A phenylalanine on a strand of the tail terminator sits amid the largely hydrophobic patch that this 63-residue minibinder was modelled against, mainly through its third helix. Every structure and outcome here was computed, and none has been tested at the bench.

Target sequence: MTADNELVELRGELADVIAGPMPADLTVYDHVPARVQLPAAFVMAGQPYLEAGQSFGSSIVRYGVVLLTQPSLNADETDQLDRQLMRIQRRLLAAGYVVERIDRPEIQDLNGAEVLATALNVALDAAFD

Starting binder: SIPIVRLTKKQALEKAKEEGLMKPEDVEEGMKEEEITEEIVAILYAIKLFLQIKFNVIVIIED

Edits always refer to the binder, and each design was compared with the best so far, the parent.

The first design, I53E in helix 3, was predicted to bind far better. Isoleucine had rested against target Q47. Glutamate kept that contact and added a salt bridge to target R101, which probably outweighed binder L49 loosening from target M44. This became the parent.

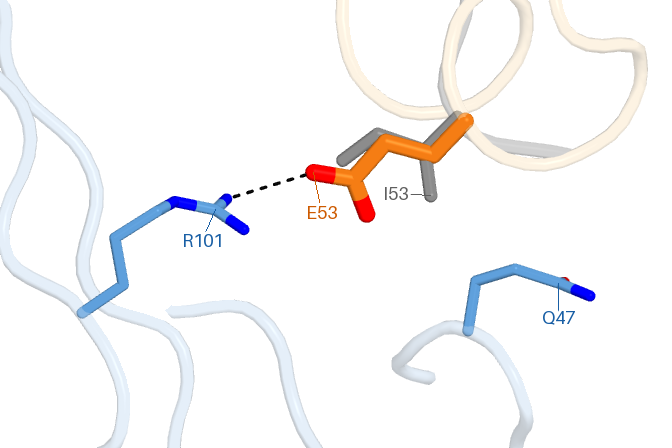
I53E beside target Q47 and R101, with the old side chain gray, the new one orange and target residues blue. These views use one predicted model apiece and draw its polar contacts as dashes; the description keeps to bonds found in a majority of the models.

With T37I, I43L and L44V, predicted binding was far weaker. Binder I43 had fitted against target loop residues A34 and V36, while the other two only grazed the target. Leucine's different branching may fit that loop poorly, but the model could not place this design reliably, and no edit was isolated.

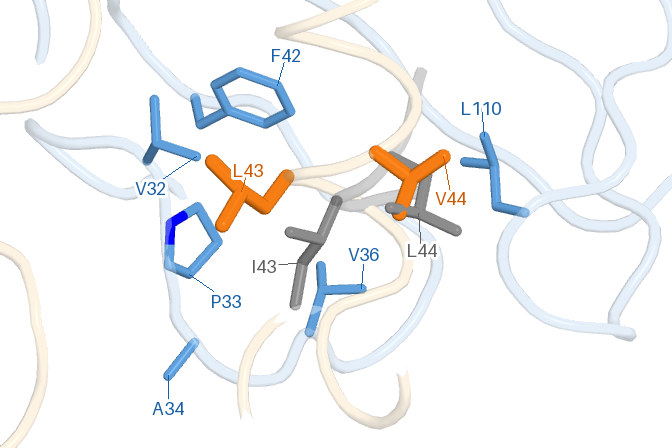
I43L and L44V near target A34, V36 and L110.

D63N, at the binder's C-terminus, ranked far worse. Aspartate had touched target L110, whereas the neutral asparagine only brushed N111, and binder I43 gained contact with target V32. These small shifts do not explain so large a drop.

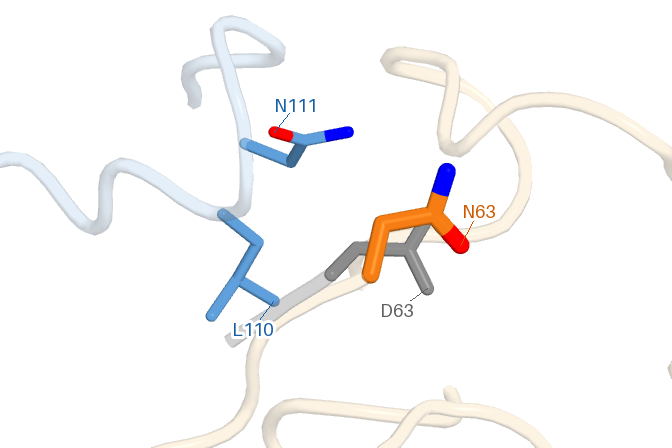
D63N beside target L110 and N111.

Combining Y45S, L49G and E53D made predicted affinity fall sharply, leaving no dependable pose. Binder Y45 had covered target V66, Q108 and A117, a span too wide for serine. Glycine at the lightly engaged position 49 could destabilize the helix, and aspartate may fall short of target R101. Any of these could have contributed.

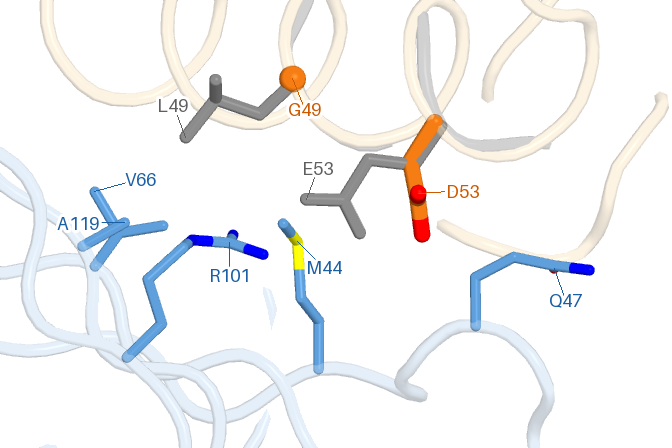
E53D and L49G, overlaid on the parent's pose, near target M44, Q47 and R101.

A42T alone made the design much less likely to bind, by the model. The alanine, in helix 3, had sat against target L68, and with threonine the binder's placement became uncertain. There is probably little room here for more than a methyl group.

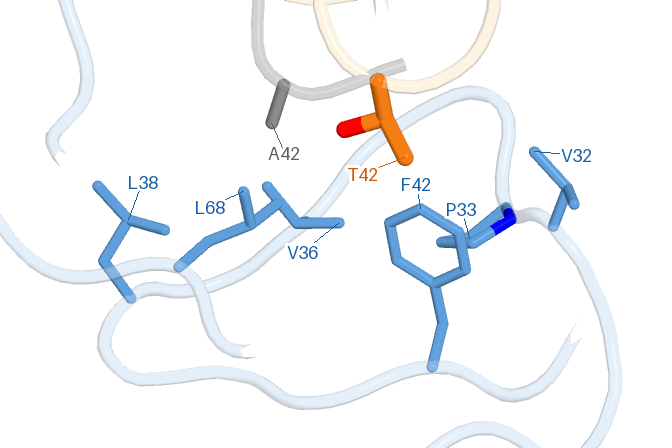
A42T near target F42 and L68.

A design carrying D26Q, V41L and A46T was predicted to bind far worse. In the parent, D26 met target A34, V41 met target Q108 and A113, and A46 lay against target V32 and F42. Threonine may crowd that hydrophobic spot, but with three edits and no trustworthy pose, the cause stayed open.

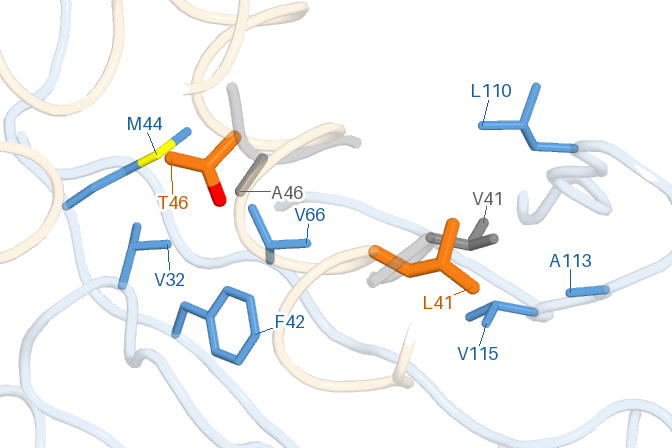
A46T and V41L, overlaid on the parent's pose, near target V32, F42 and A113.

E29W, E38Q and E39L together ranked far worse, and the model settled on no clear arrangement. Binder E29 and E39 had both formed salt bridges with target R35, while binder E38 hydrogen-bonded to target Q70. Stripping the arginine of both acidic partners plausibly contributed.

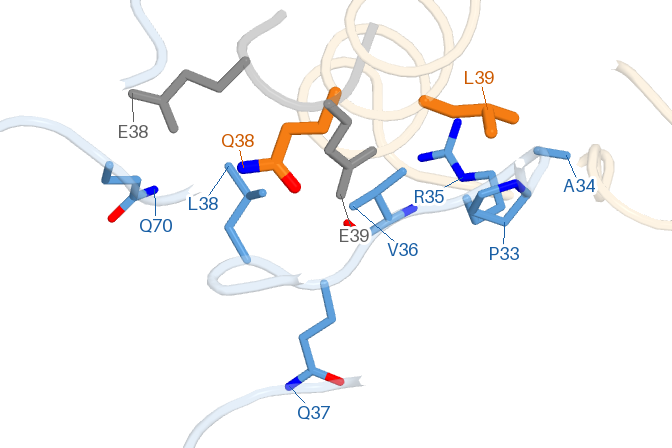
E38Q and E39L, overlaid on the parent's pose, near target R35, V36 and Q70.

Predicted affinity fell steeply with D26K, E29R and E33M. Binder D26 and E29, in helix 2, had both touched target A34, with E29 also pairing with target R35; binder E33 had no lasting contact. The new positive charges might repel that arginine, though the pose was too uncertain to tell.

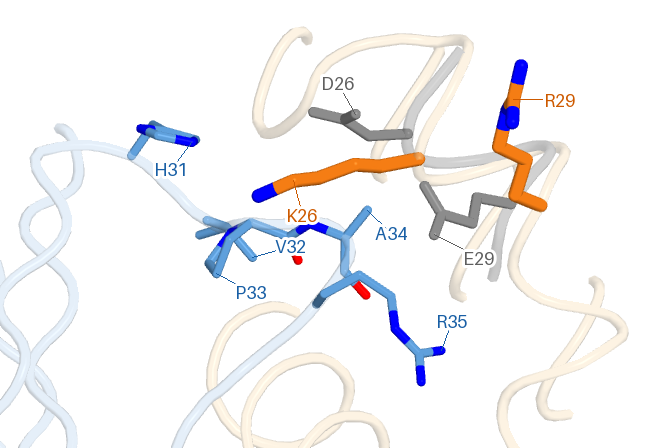
E29R and D26K, overlaid on the parent's pose, near target A34 and R35.

M22V, F50Y and E53Q gave much weaker predicted binding and no reliable complex. Binder M22 and F50 had made hydrophobic contacts with target V32 and M44, respectively. Glutamine cannot keep the salt bridge to target R101, a likely cost, although the other edits may share the blame.

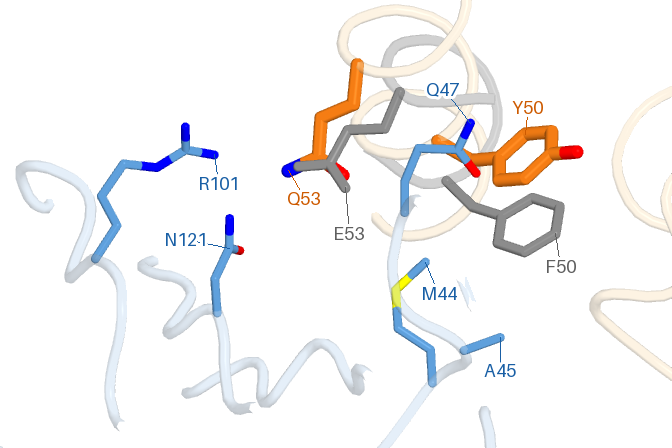
E53Q and F50Y near target M44, Q47 and R101.

On its own, E38M ranked far worse. The glutamate, at the start of helix 3, had hydrogen-bonded to target Q70 and touched V115. Methionine lacks that polar tip, but its contacts could not be modelled with confidence, so the reason remained unclear.

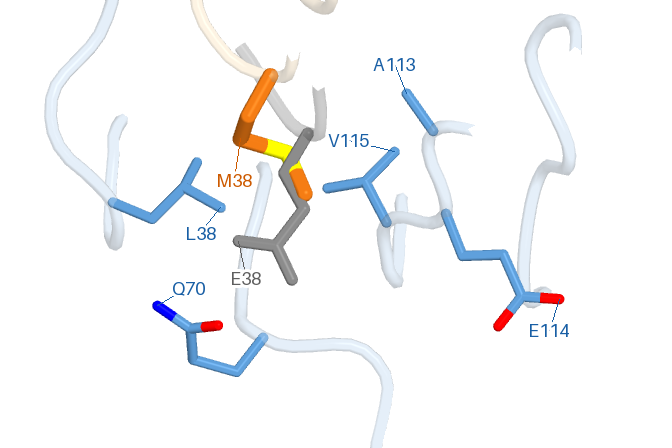
E38M near target Q70 and V115.

The design with G30V, E38P and D63N was predicted to bind better. In helix 2, valine reached target A34 where glycine had made no steady contact. Proline gave up the hydrogen bond but lay against target Q70 and A113, and binder N63 only skimmed target L110 and N111. Proline often suits a helix's first turn, and valine added hydrophobic contact, so either may have helped; D63N alone had ranked far worse. All three were carried into the new parent, alongside I53E.

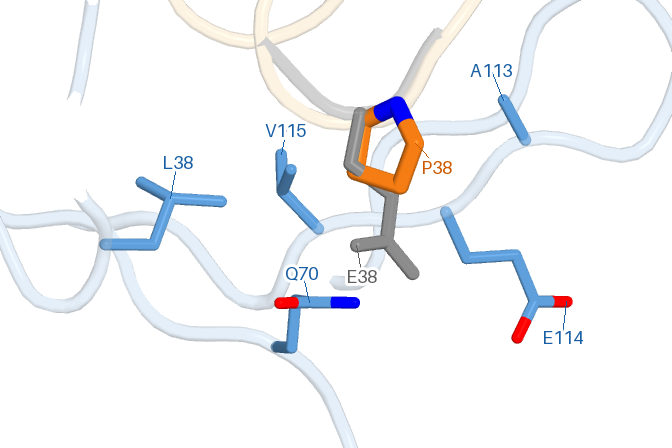
E38P near target Q70, A113 and V115.

Predicted binding was weaker with V41L, I43Q and F50Y. Leucine exchanged target Q108 for D109 and E114, glutamine hydrogen-bonded to the target backbone at P33 and A34, and tyrosine stayed on target M44. Contacts were also gained elsewhere, but binder P38 lost target A113 and binder A46 lost target V32, suggesting a shifted helix.

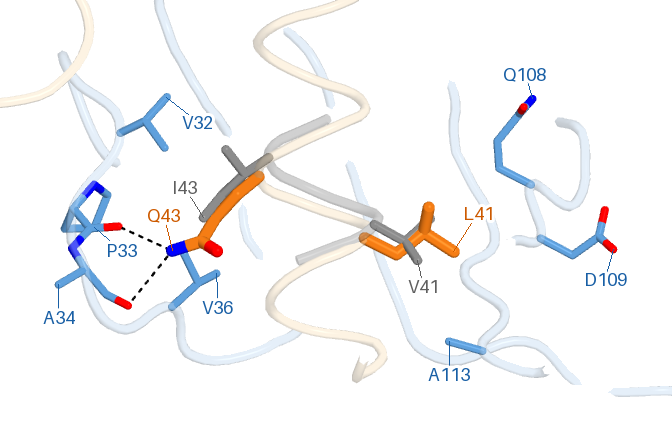
V41L and I43Q near target P33, A34, Q108 and D109.

E39A, K54E and I61K left the design far less likely to bind, by the model. Position 39 moved from target V36 to R35, position 54 lost its faint touch on target Q47, and the new lysine met target N111. Binder E33 gained a salt bridge to target R35, but binder L21 and F50 both came off target M44, perhaps the costlier change.

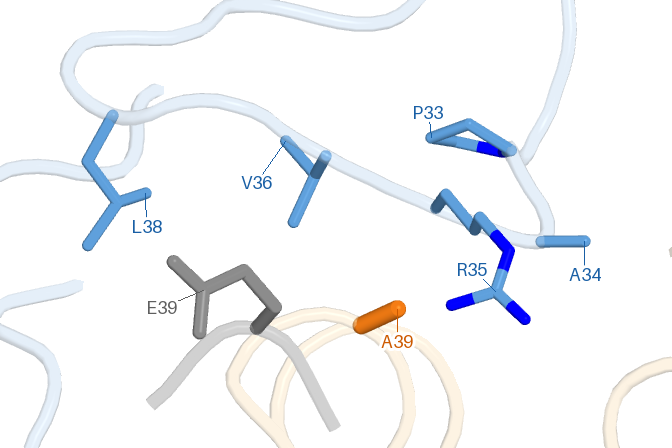
E39A beside target R35 and V36.

I43H ranked worse. Histidine kept the contact with target V36 and hydrogen-bonded to the backbone of P33 and A34. As in the design containing I43Q, binder P38 and A46 lost target A113 and V32, respectively. The new hydrogen bonds apparently did not make up for isoleucine's nonpolar fit.

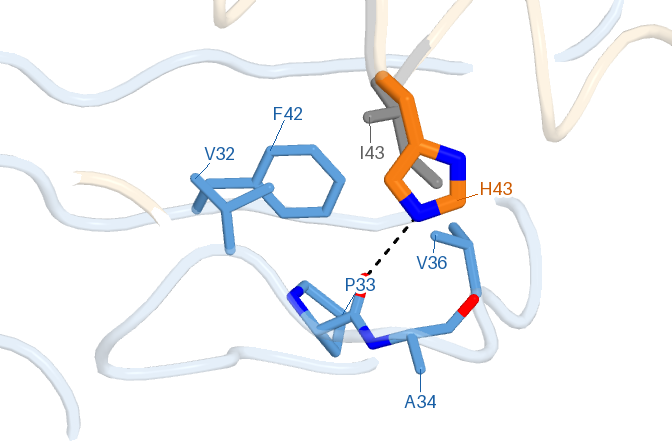
I43H near target P33, A34 and V36.

For M22V, D26E and A46V, predicted affinity fell a long way. Position 22 kept target V32 and position 26 added target P33, while position 46 held target F42 but lost V32. Binder L21 also left target M44. A bulkier residue at 46 may wedge the surfaces apart, though that edit was not tried alone.

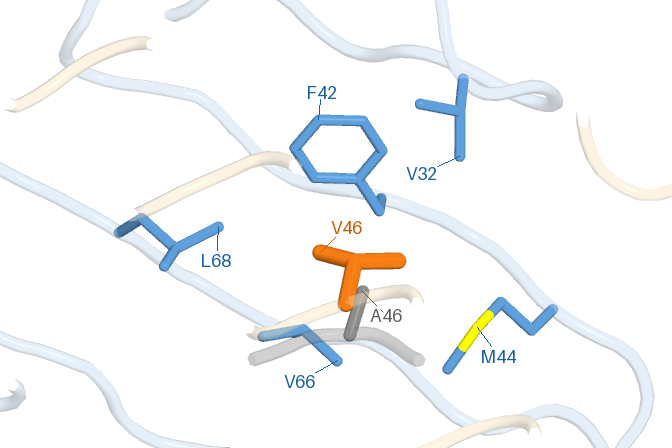
A46V near target V32, F42 and M44.

A42L was predicted to bind much worse. Leucine reached target F42 as well as L68, but binder P38 slid from target Q70 and A113 to P71, and binder A46 lost target V32. Taken with A42T, this suggests that extra bulk here displaces the helix.

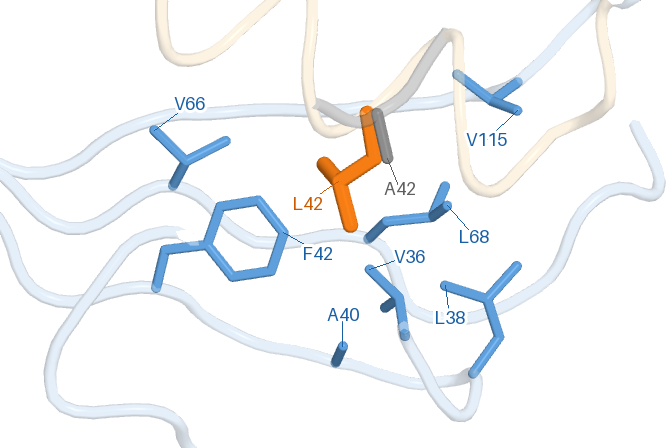
A42L near target F42, V66 and L68.

With I43Y, predicted binding was far weaker. Tyrosine touched target P33 and A34 but gave up V36, and binder P38 lost both target Q70 and A113. The ring is probably too large for the space that isoleucine filled.

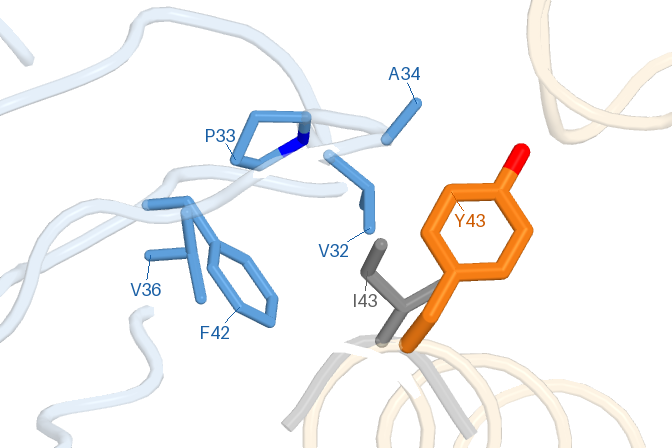
I43Y near target P33, A34 and V36.

The E39L design ranked worse. Leucine kept target V36 and added L38, while binder P38 lost target Q70. An acid may be preferable near target R35, even though E39 formed no salt bridge in this parent.

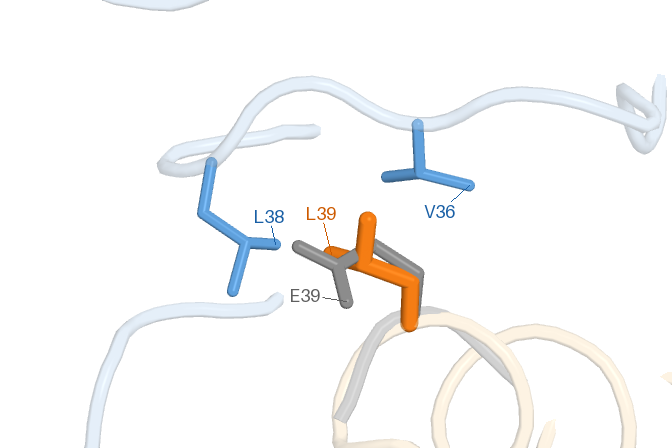
E39L beside target V36 and L38.

The best design overall carried G30V, E38P, I53E and D63N. It ranked far better than the start and had a confidently predicted interface.

Final binder: SIPIVRLTKKQALEKAKEEGLMKPEDVEEVMKEEEITPEIVAILYAIKLFLQEKFNVIVIIEN

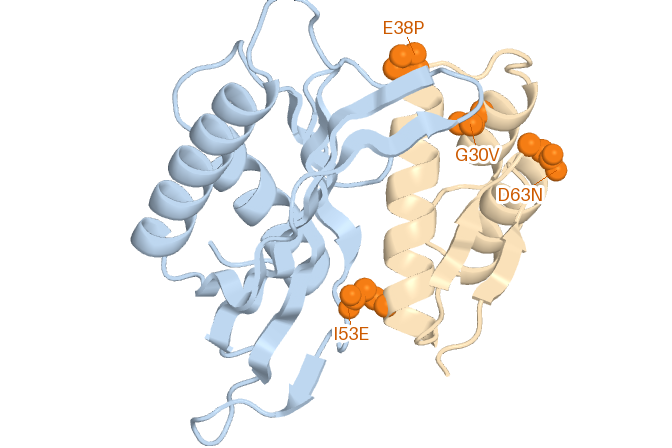
The final complex, with the target pale blue, the binder pale orange and side chains that differ from the start as orange spheres.

The predictions favor a helix lying close against the target's hydrophobic strands. On the binder, that means alanines at 42 and 46 facing target L68 and F42, and isoleucine at 43 against target A34 and V36. Binder L21, M22, V41, Y45 and F50 supply the surrounding nonpolar contact, though none was tested singly. Acids are favored opposite the target's arginines, most clearly binder E53 at target R101, and more tentatively binder E29 and E39 near target R35. Binder V30 and P38 were favored only in combination with N63. The things to avoid are extra bulk at 42 and probably 46, polar or aromatic residues at 43, methionine at 38, and probably positive charge facing target R35.